Designing a minibinder against ribosomal protein uL24

The surface this binder covers is a stretch of strands and loops rich in arginine and lysine, with a histidine and an isoleucine among them. It belongs to large ribosomal subunit protein uL24 from a Verrucomicrobiota bacterium. Every structure here, and every verdict on whether binding rises, falls or holds, comes from computation rather than measurement.

The target: MTKFHVHKGDEVEVITGANRGRKGKILEIKGNSRRVLIEGVNMIKRHVRPTQDNPKGGVVEREGTIHVSNVRLISRPAAGKRDGKKAKDKPAKGKK

The starting binder, a helical chain of 85 residues: SERERRLRRIREYAYRLSRLLRRVGRKYGSSEEQELEEFRDLLRAALEDPDGFPELYEFIEEVFGPPEEEEEARRILDELYRAAQ

Here is the predicted structure of the unmutated complex.
Amino acid sequence: MTKFHVHKGDEVEVITGANRGRKGKILEIKGNSRRVLIEGVNMIKRHVRPTQDNPKGGVVEREGTIHVSNVRLISRPAAGKRDGKKAKDKPAKGKK
Amino acid sequence: SERERRLRRIREYAYRLSRLLRRVGRKYGSSEEQELEEFRDLLRAALEDPDGFPELYEFIEEVFGPPEEEEEARRILDELYRAAQ
């Protein structure tokens, strides 16, 4: 049930919704909710609590989640290189 | 039945939490529709598997920000958690 067609590090395209046409690398897969974080896609504001590393906390902008059914695989990195590697692709342009 | 009463409580608390999400979305300029969609997915996951509740609690903490608003949402989420047991 938690097996998905995409993995962390995969380059994917959003195929529906407000972010349709946007592309990016998967940063994280949230297995319970079946949602993913895609680098640079669906930027939203979230509140973070103060911590020692960030004593002010406040509002940050980060990727919001997107349901896995709304993305398709574009390319997969070489074995063992699924995270952290810089992608060549440009962000989605918002055409059509 | 006990199942029917449990489902009724879950729907009631989910409705109340959805209303709070709509209010907060308008206040902070986030997409009301996007927040509700994510909430529904998170709730579904948590009801299917209690290991999903930590992600739902984290979502509420991040969305509601100010302690007063977060506290109200957390109280409702606690009731949802109890009803789901």

Each round makes replacements in the binder and compares the variant with the best design so far, called the reference.

1. Does L21I + S30T favour binding or disfavour it? The prediction favours it, and both replacements enter the reference. Neither Leu21 in the binder's first helix nor Ser30 in the following loop has a steady target contact. Ile21 stays uninvolved, but Thr30 settles against the target's Lys45, Arg46 and His47, while the binder's Ser31 gains hydrogen bonds to the Lys45 backbone. Threonine's extra methyl may help seat the loop, though neither replacement is tested alone.

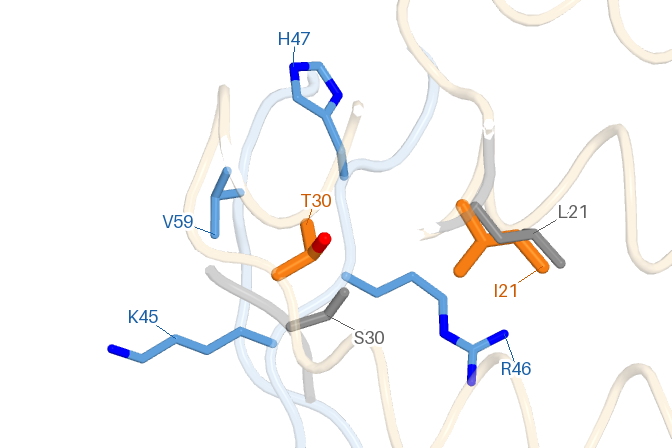
S30T and L21I near the target's Lys45, Arg46 and His47, with the old binder laid onto the new pose, old side chains gray, new ones orange and target residues blue. Each close-up shows one of several predicted models, with close polar atoms joined by dashes; the text follows the consensus of the predictions, so the two can differ.

2. True or false: G65T + P66T would boost affinity. False; predicted affinity drops sharply. In the binder's loop, Gly65 makes a backbone hydrogen bond with the target's His47, and Pro66 rests against that histidine. Thr65 reaches His47, Val48 and Arg49, but the backbone pairing goes and Thr66 has no steady contact. The loop may depend on the distinctive backbone shapes of glycine and proline.

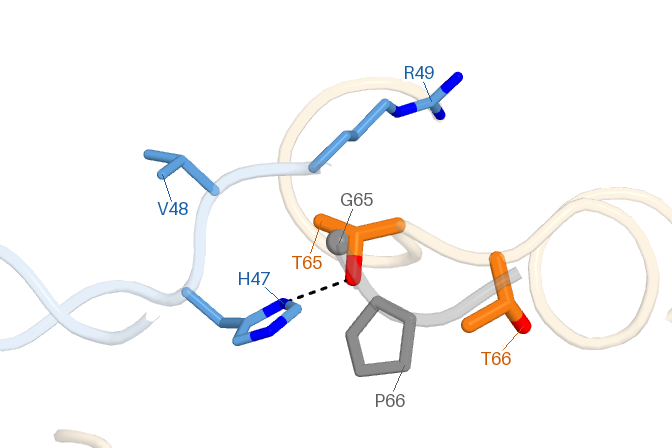
G65T and P66T with the target's His47, Val48 and Arg49.

3. Is F64Q deleterious to binding? Yes, strongly so in the model. Phenylalanine and glutamine at this loop position both merely graze the target's His47, so direct contacts explain little. Elsewhere, the binder's Thr30 loses His47 and its Leu42 loses Ser33, suggesting that the phenylalanine supports the binder's own shape.

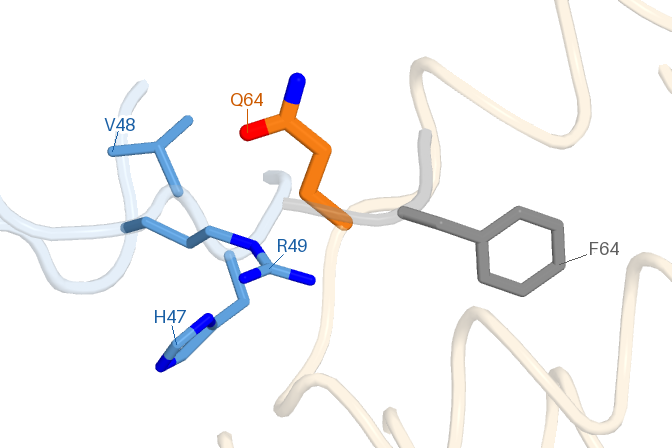
F64Q beside the target's His47, Val48 and Arg49.

4. Would E38Y + E70D bind better or worse than the reference? Far worse, by prediction. Glu38, in the binder's second helix, forms a salt bridge with the target's Arg46 and hydrogen bonds to Thr65; Glu70, in the fourth, pairs with Arg49. Tyrosine removes a charge and aspartate shortens a reach, but the variant cannot be placed reliably, leaving the cause uncertain.

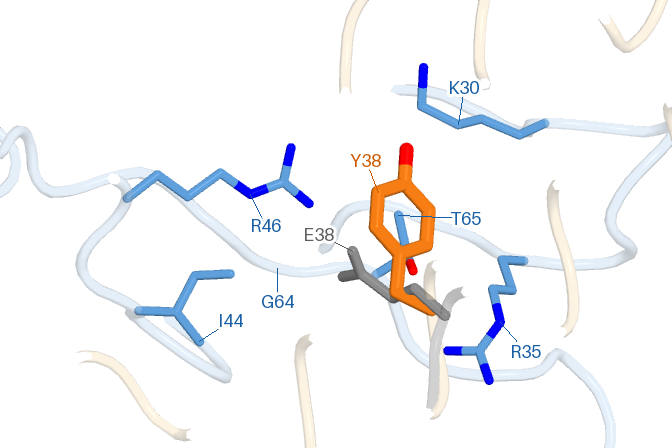
E38Y with the target's Arg35, Arg46 and Thr65.

5. Does E37D + F64K favour binding or disfavour it? It heavily disfavours computed binding. The binder's Glu37, in the second helix, has a salt bridge to the target's Arg35, while Phe64 only brushes His47. No dependable arrangement emerges for the variant. A shorter acid, or a lysine near this positive surface, could be responsible.

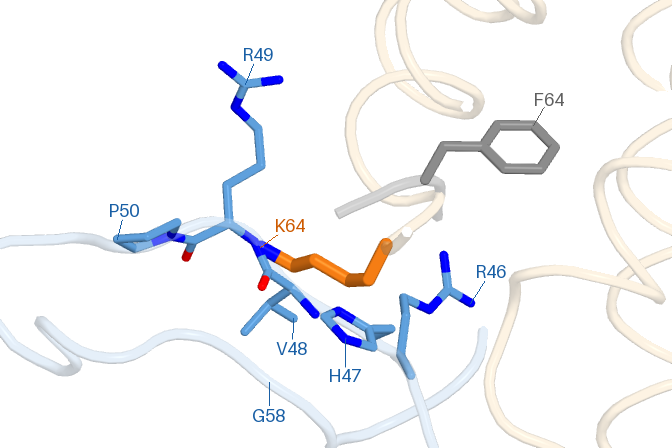
F64K near the target's His47, Val48 and Arg49, with the variant laid onto the earlier pose.

6. True or false: E62K would raise affinity. False; modelled affinity goes down. Glu62, in the binder's third helix, lies against the target's Arg46 and forms a salt bridge with it. Lysine gives up both interactions and sits near the target's Lys30, where like charges probably repel.

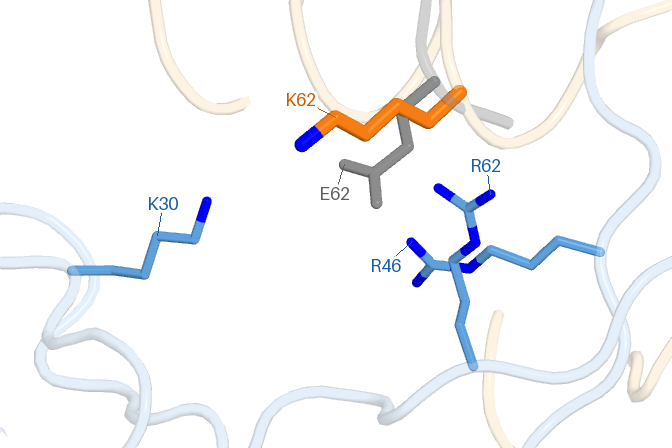
E62K among the target's Lys30, Arg46 and Arg62.

7. Is D41W + D51L harmful to binding? Yes, it is predicted to be. In the binder's second helix, Trp41 leans on the target's Arg35 but cannot reproduce the salt bridge made by Asp41. In the third, position 51 goes from a glancing contact with the target's Asn32 to a backbone hydrogen bond. These gains apparently fail to offset lost interactions, including one between the binder's Glu38 and the target's Thr65 backbone.

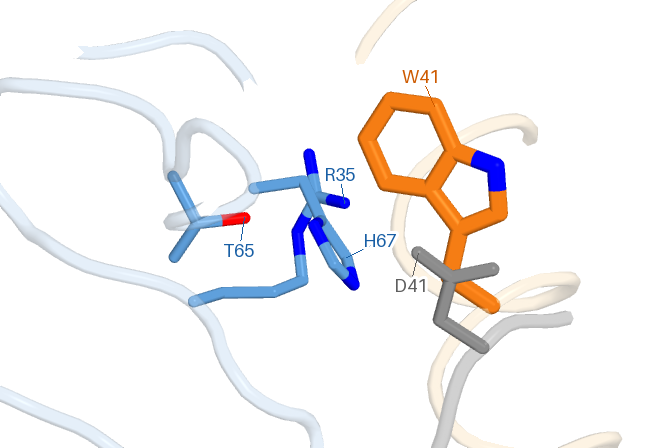
D41W with the target's Arg35, Thr65 and His67.

8. Would D41I + F64Y bind better or worse than the reference? Worse, the model says. Ile41 also trades the salt bridge to the target's Arg35 for simple packing, and Tyr64 loses the faint touch on His47. The binder's Glu38 lets go of the target's Thr65. An acid seems preferable at 41, although both tests include another replacement.

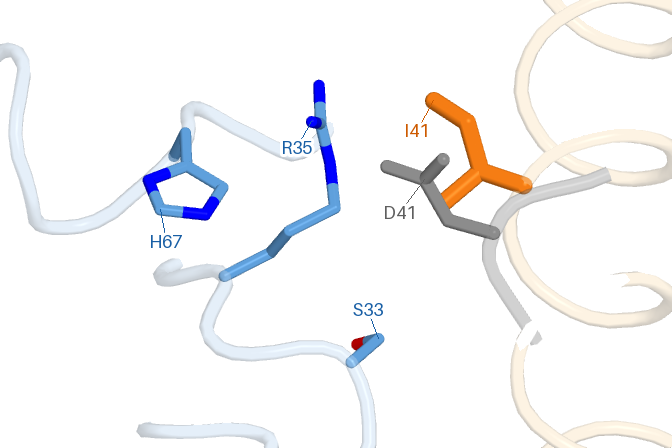
D41I with the target's Ser33, Arg35 and His67.

9. Does E38L favour binding or disfavour it? It disfavours predicted binding. Leucine lies against the target's Arg35, but its hydrocarbon side chain can supply neither the salt bridge to Arg46 nor the hydrogen bonds to Thr65. This single replacement suggests that the glutamate's polar network matters.

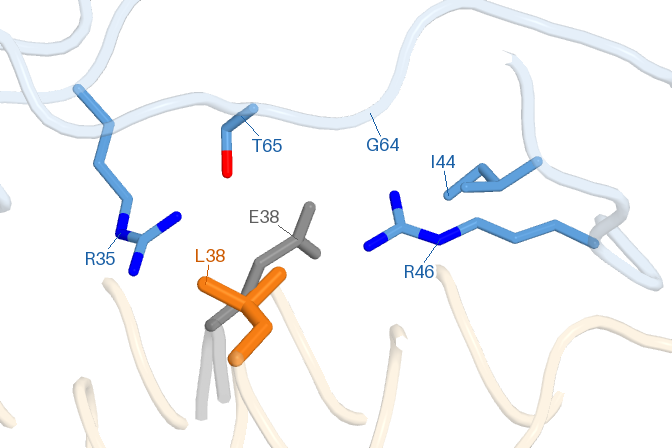
E38L with the target's Arg35, Arg46 and Thr65.

10. True or false: G29E + F59Y would improve affinity. False; computed affinity falls. Before and after, the binder's loop position 29 only skims the target's Lys45, and position 59 in the third helix only skims Arg46. The binder's Glu38 swaps a hydrogen bond to the target's Thr65 backbone for packing, but the contacts offer no clear explanation.

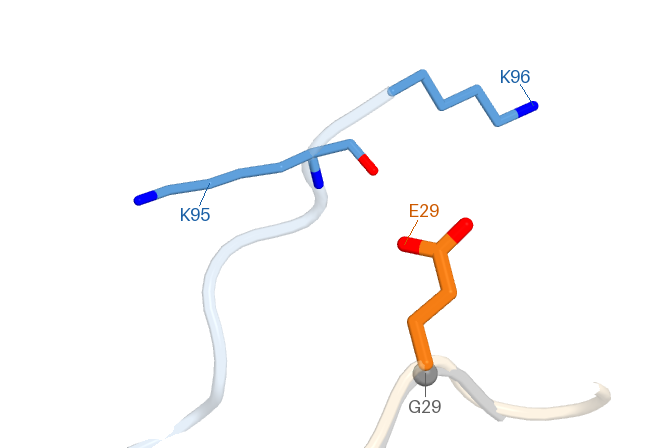
G29E with the target's Lys95 and Lys96.

11. Is E35Y + P66Y deleterious to binding? Yes, the predicted loss is large. Tyr35, in the binder's second helix, covers the target's Ile44 and Arg46 but forfeits the glutamate's salt bridge to Arg46. Tyr66 touches His47 as proline does, yet the binder's neighbouring Gly65 shifts its backbone hydrogen bond from His47 to Arg49. Lost charge and a rearranged loop may both contribute.

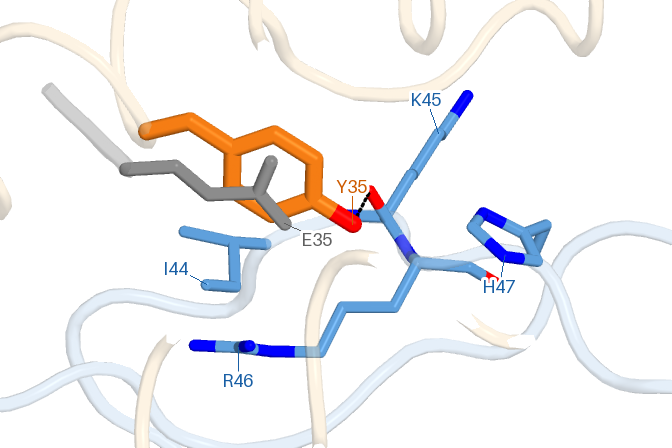
E35Y with the target's Ile44, Lys45 and Arg46.

12. Would T30D + S31M bind better or worse than the reference? It is expected to bind much worse. The binder's Thr30 and Ser31 fit along the target strand from Ile44 to His47, with Ser31 hydrogen bonding to the Lys45 backbone. Aspartate lacks threonine's methyl, and methionine lacks serine's hydroxyl. Either could unseat the loop, but the variant's placement is too uncertain to tell.

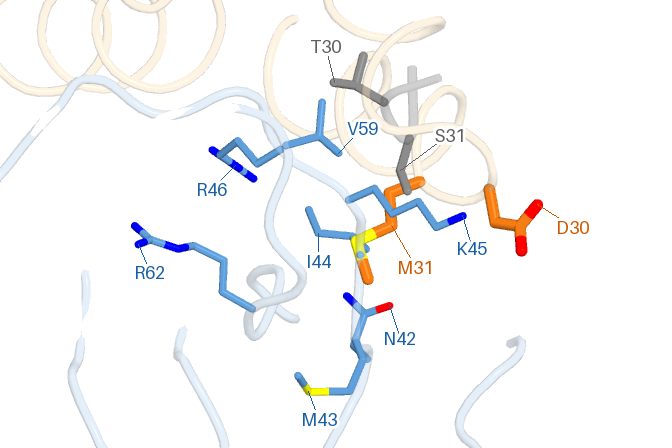
T30D and S31M near the target's Ile44, Lys45 and Arg46, with the variant laid onto the earlier pose.

13. Does E62L + E70Y favour binding or disfavour it? It favours modelled binding, and the pair joins the reference. The binder gives up salt bridges to the target's Arg46 and Arg49, but Leu62 nestles against the former and Tyr70 against the latter. Arginine's carbon chain and flat tip can suit nonpolar and aromatic partners, though the credit here cannot be divided. The trouble in round 6 may therefore lie more in adding positive charge than in losing the acid.

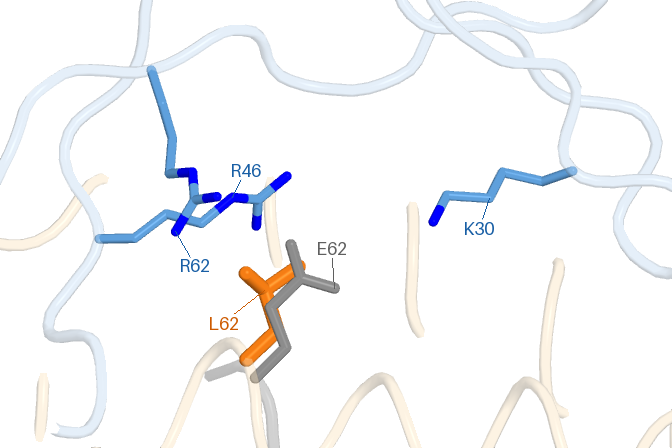
E62L among the target's Lys30, Arg46 and Arg62.

14. True or false: Q34L would boost affinity. False; predicted affinity falls steeply. Gln34, in the binder's second helix, touches the target's Ile44 and hydrogen bonds to Asn42. Leucine keeps only the Ile44 contact, and the binder's Glu38 loses its bond to the target's Thr65 backbone. The amide probably helps position this helix.

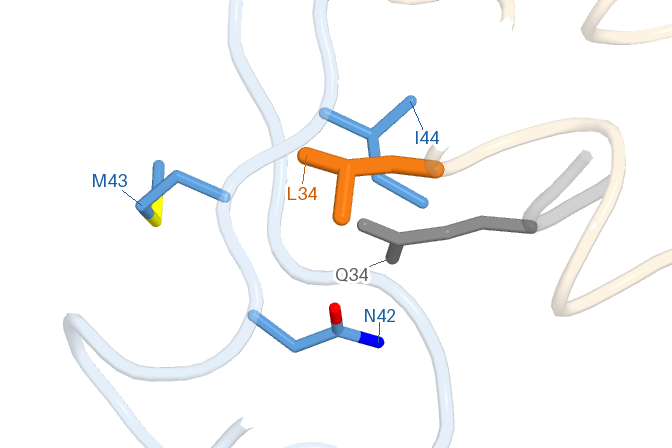
Q34L with the target's Asn42, Met43 and Ile44.

15. Is E38L + A45G harmful to binding? Yes, severely, according to the prediction. Leu38 now meets the target's Ile44 and Gly64, again without the polar links to Arg46 and Thr65. Further along the helix, Gly45 loses alanine's light contact with the target's Asn32 and Ser33. Glycine may also loosen the helix, but the reference has changed since round 9, so its share is unclear.

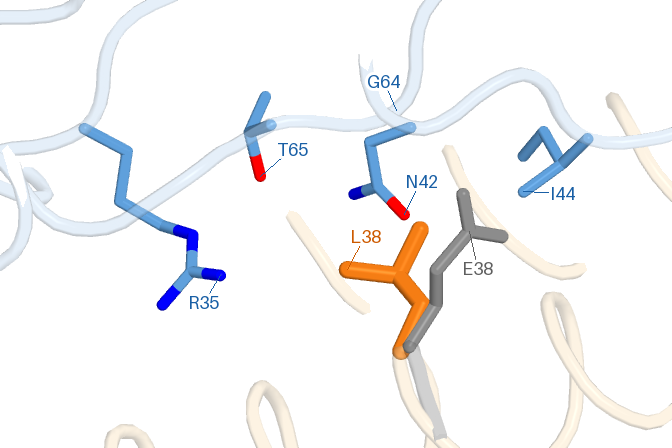
E38L near the target's Ile44, Gly64 and Thr65, with the old binder laid onto the new pose.

16. Would L42I bind better or worse than the reference? Better, by prediction, so it is carried forward. Both side chains rest on the target's Ser33. With isoleucine, the binder's Glu37 forms a salt bridge to the target's Arg35 and Glu38 fits against Thr65, although Glu55 loses a hydrogen bond to Asn32. The different branching may reseat the second helix.

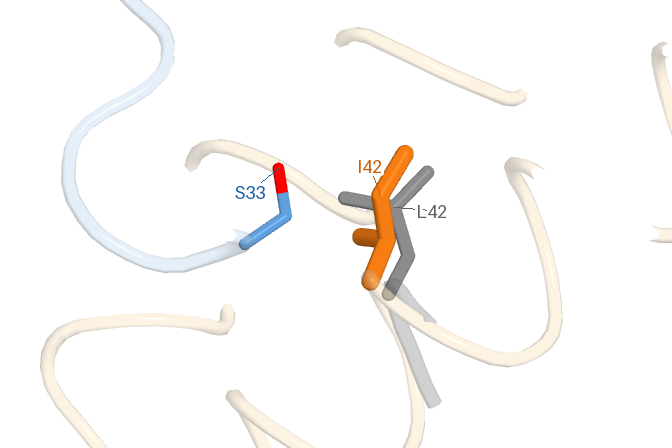
L42I beside the target's Ser33.

17. Does I42N + P66A favour binding or disfavour it? It strongly disfavours computed binding. The binder's Asn42 hardly reaches the target's Ser33, and Ala66 keeps only a trace of proline's contact with His47. Leu62 and Tyr70 also come away from their target arginines. Both replacements remove nonpolar surface, which plausibly loosens the fit.

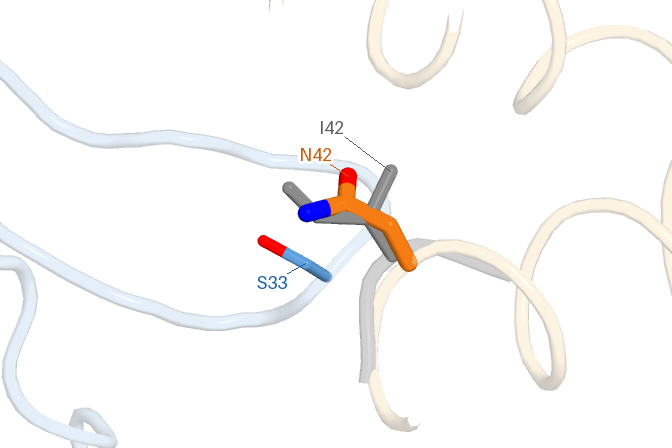
I42N beside the target's Ser33.

The best design is the one from round 16, carrying L21I + S30T + L42I + E62L + E70Y. Its interface is modelled with confidence, and it is predicted to bind far better than the starting design.

Its sequence: SERERRLRRIREYAYRLSRLIRRVGRKYGTSEEQELEEFRDILRAALEDPDGFPELYEFIELVFGPPEEYEEARRILDELYRAAQ

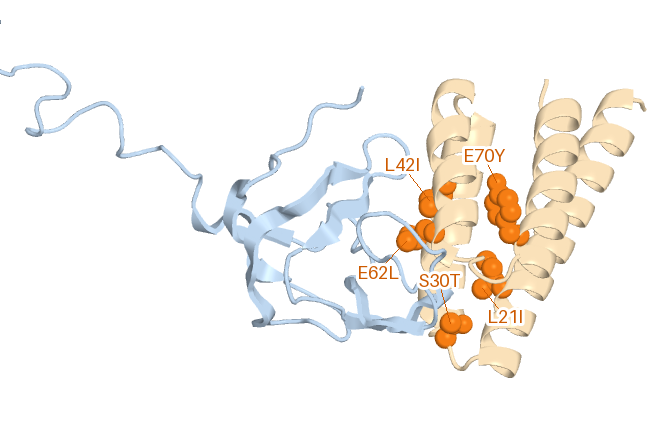
The final complex, with the target pale blue, the binder pale orange and side chains that differ from the start shown as orange spheres.

What does this target want from a binder? The predictions favour a polar second helix: Glu35 and Glu38 facing the target's Arg46, Glu37 and Asp41 facing Arg35, and an amide at 34, with isoleucine at 42 against the target's Ser33. Single replacements support the choices at 34, 38 and 42. Along the target's Ile44 to His47 strand, the preferred binder loops carry small hydroxyl side chains at 30 and 31, and Phe64, Gly65 and Pro66. Leucine at 62 and tyrosine at 70, tested together, suit the target's Arg46 and Arg49, so not every arginine contact needs an acid.

The predictions argue against positive charge at binder position 62, nonpolar substitutes for Gln34 or Glu38, and disturbing either loop, even at Phe64, which hardly meets the target.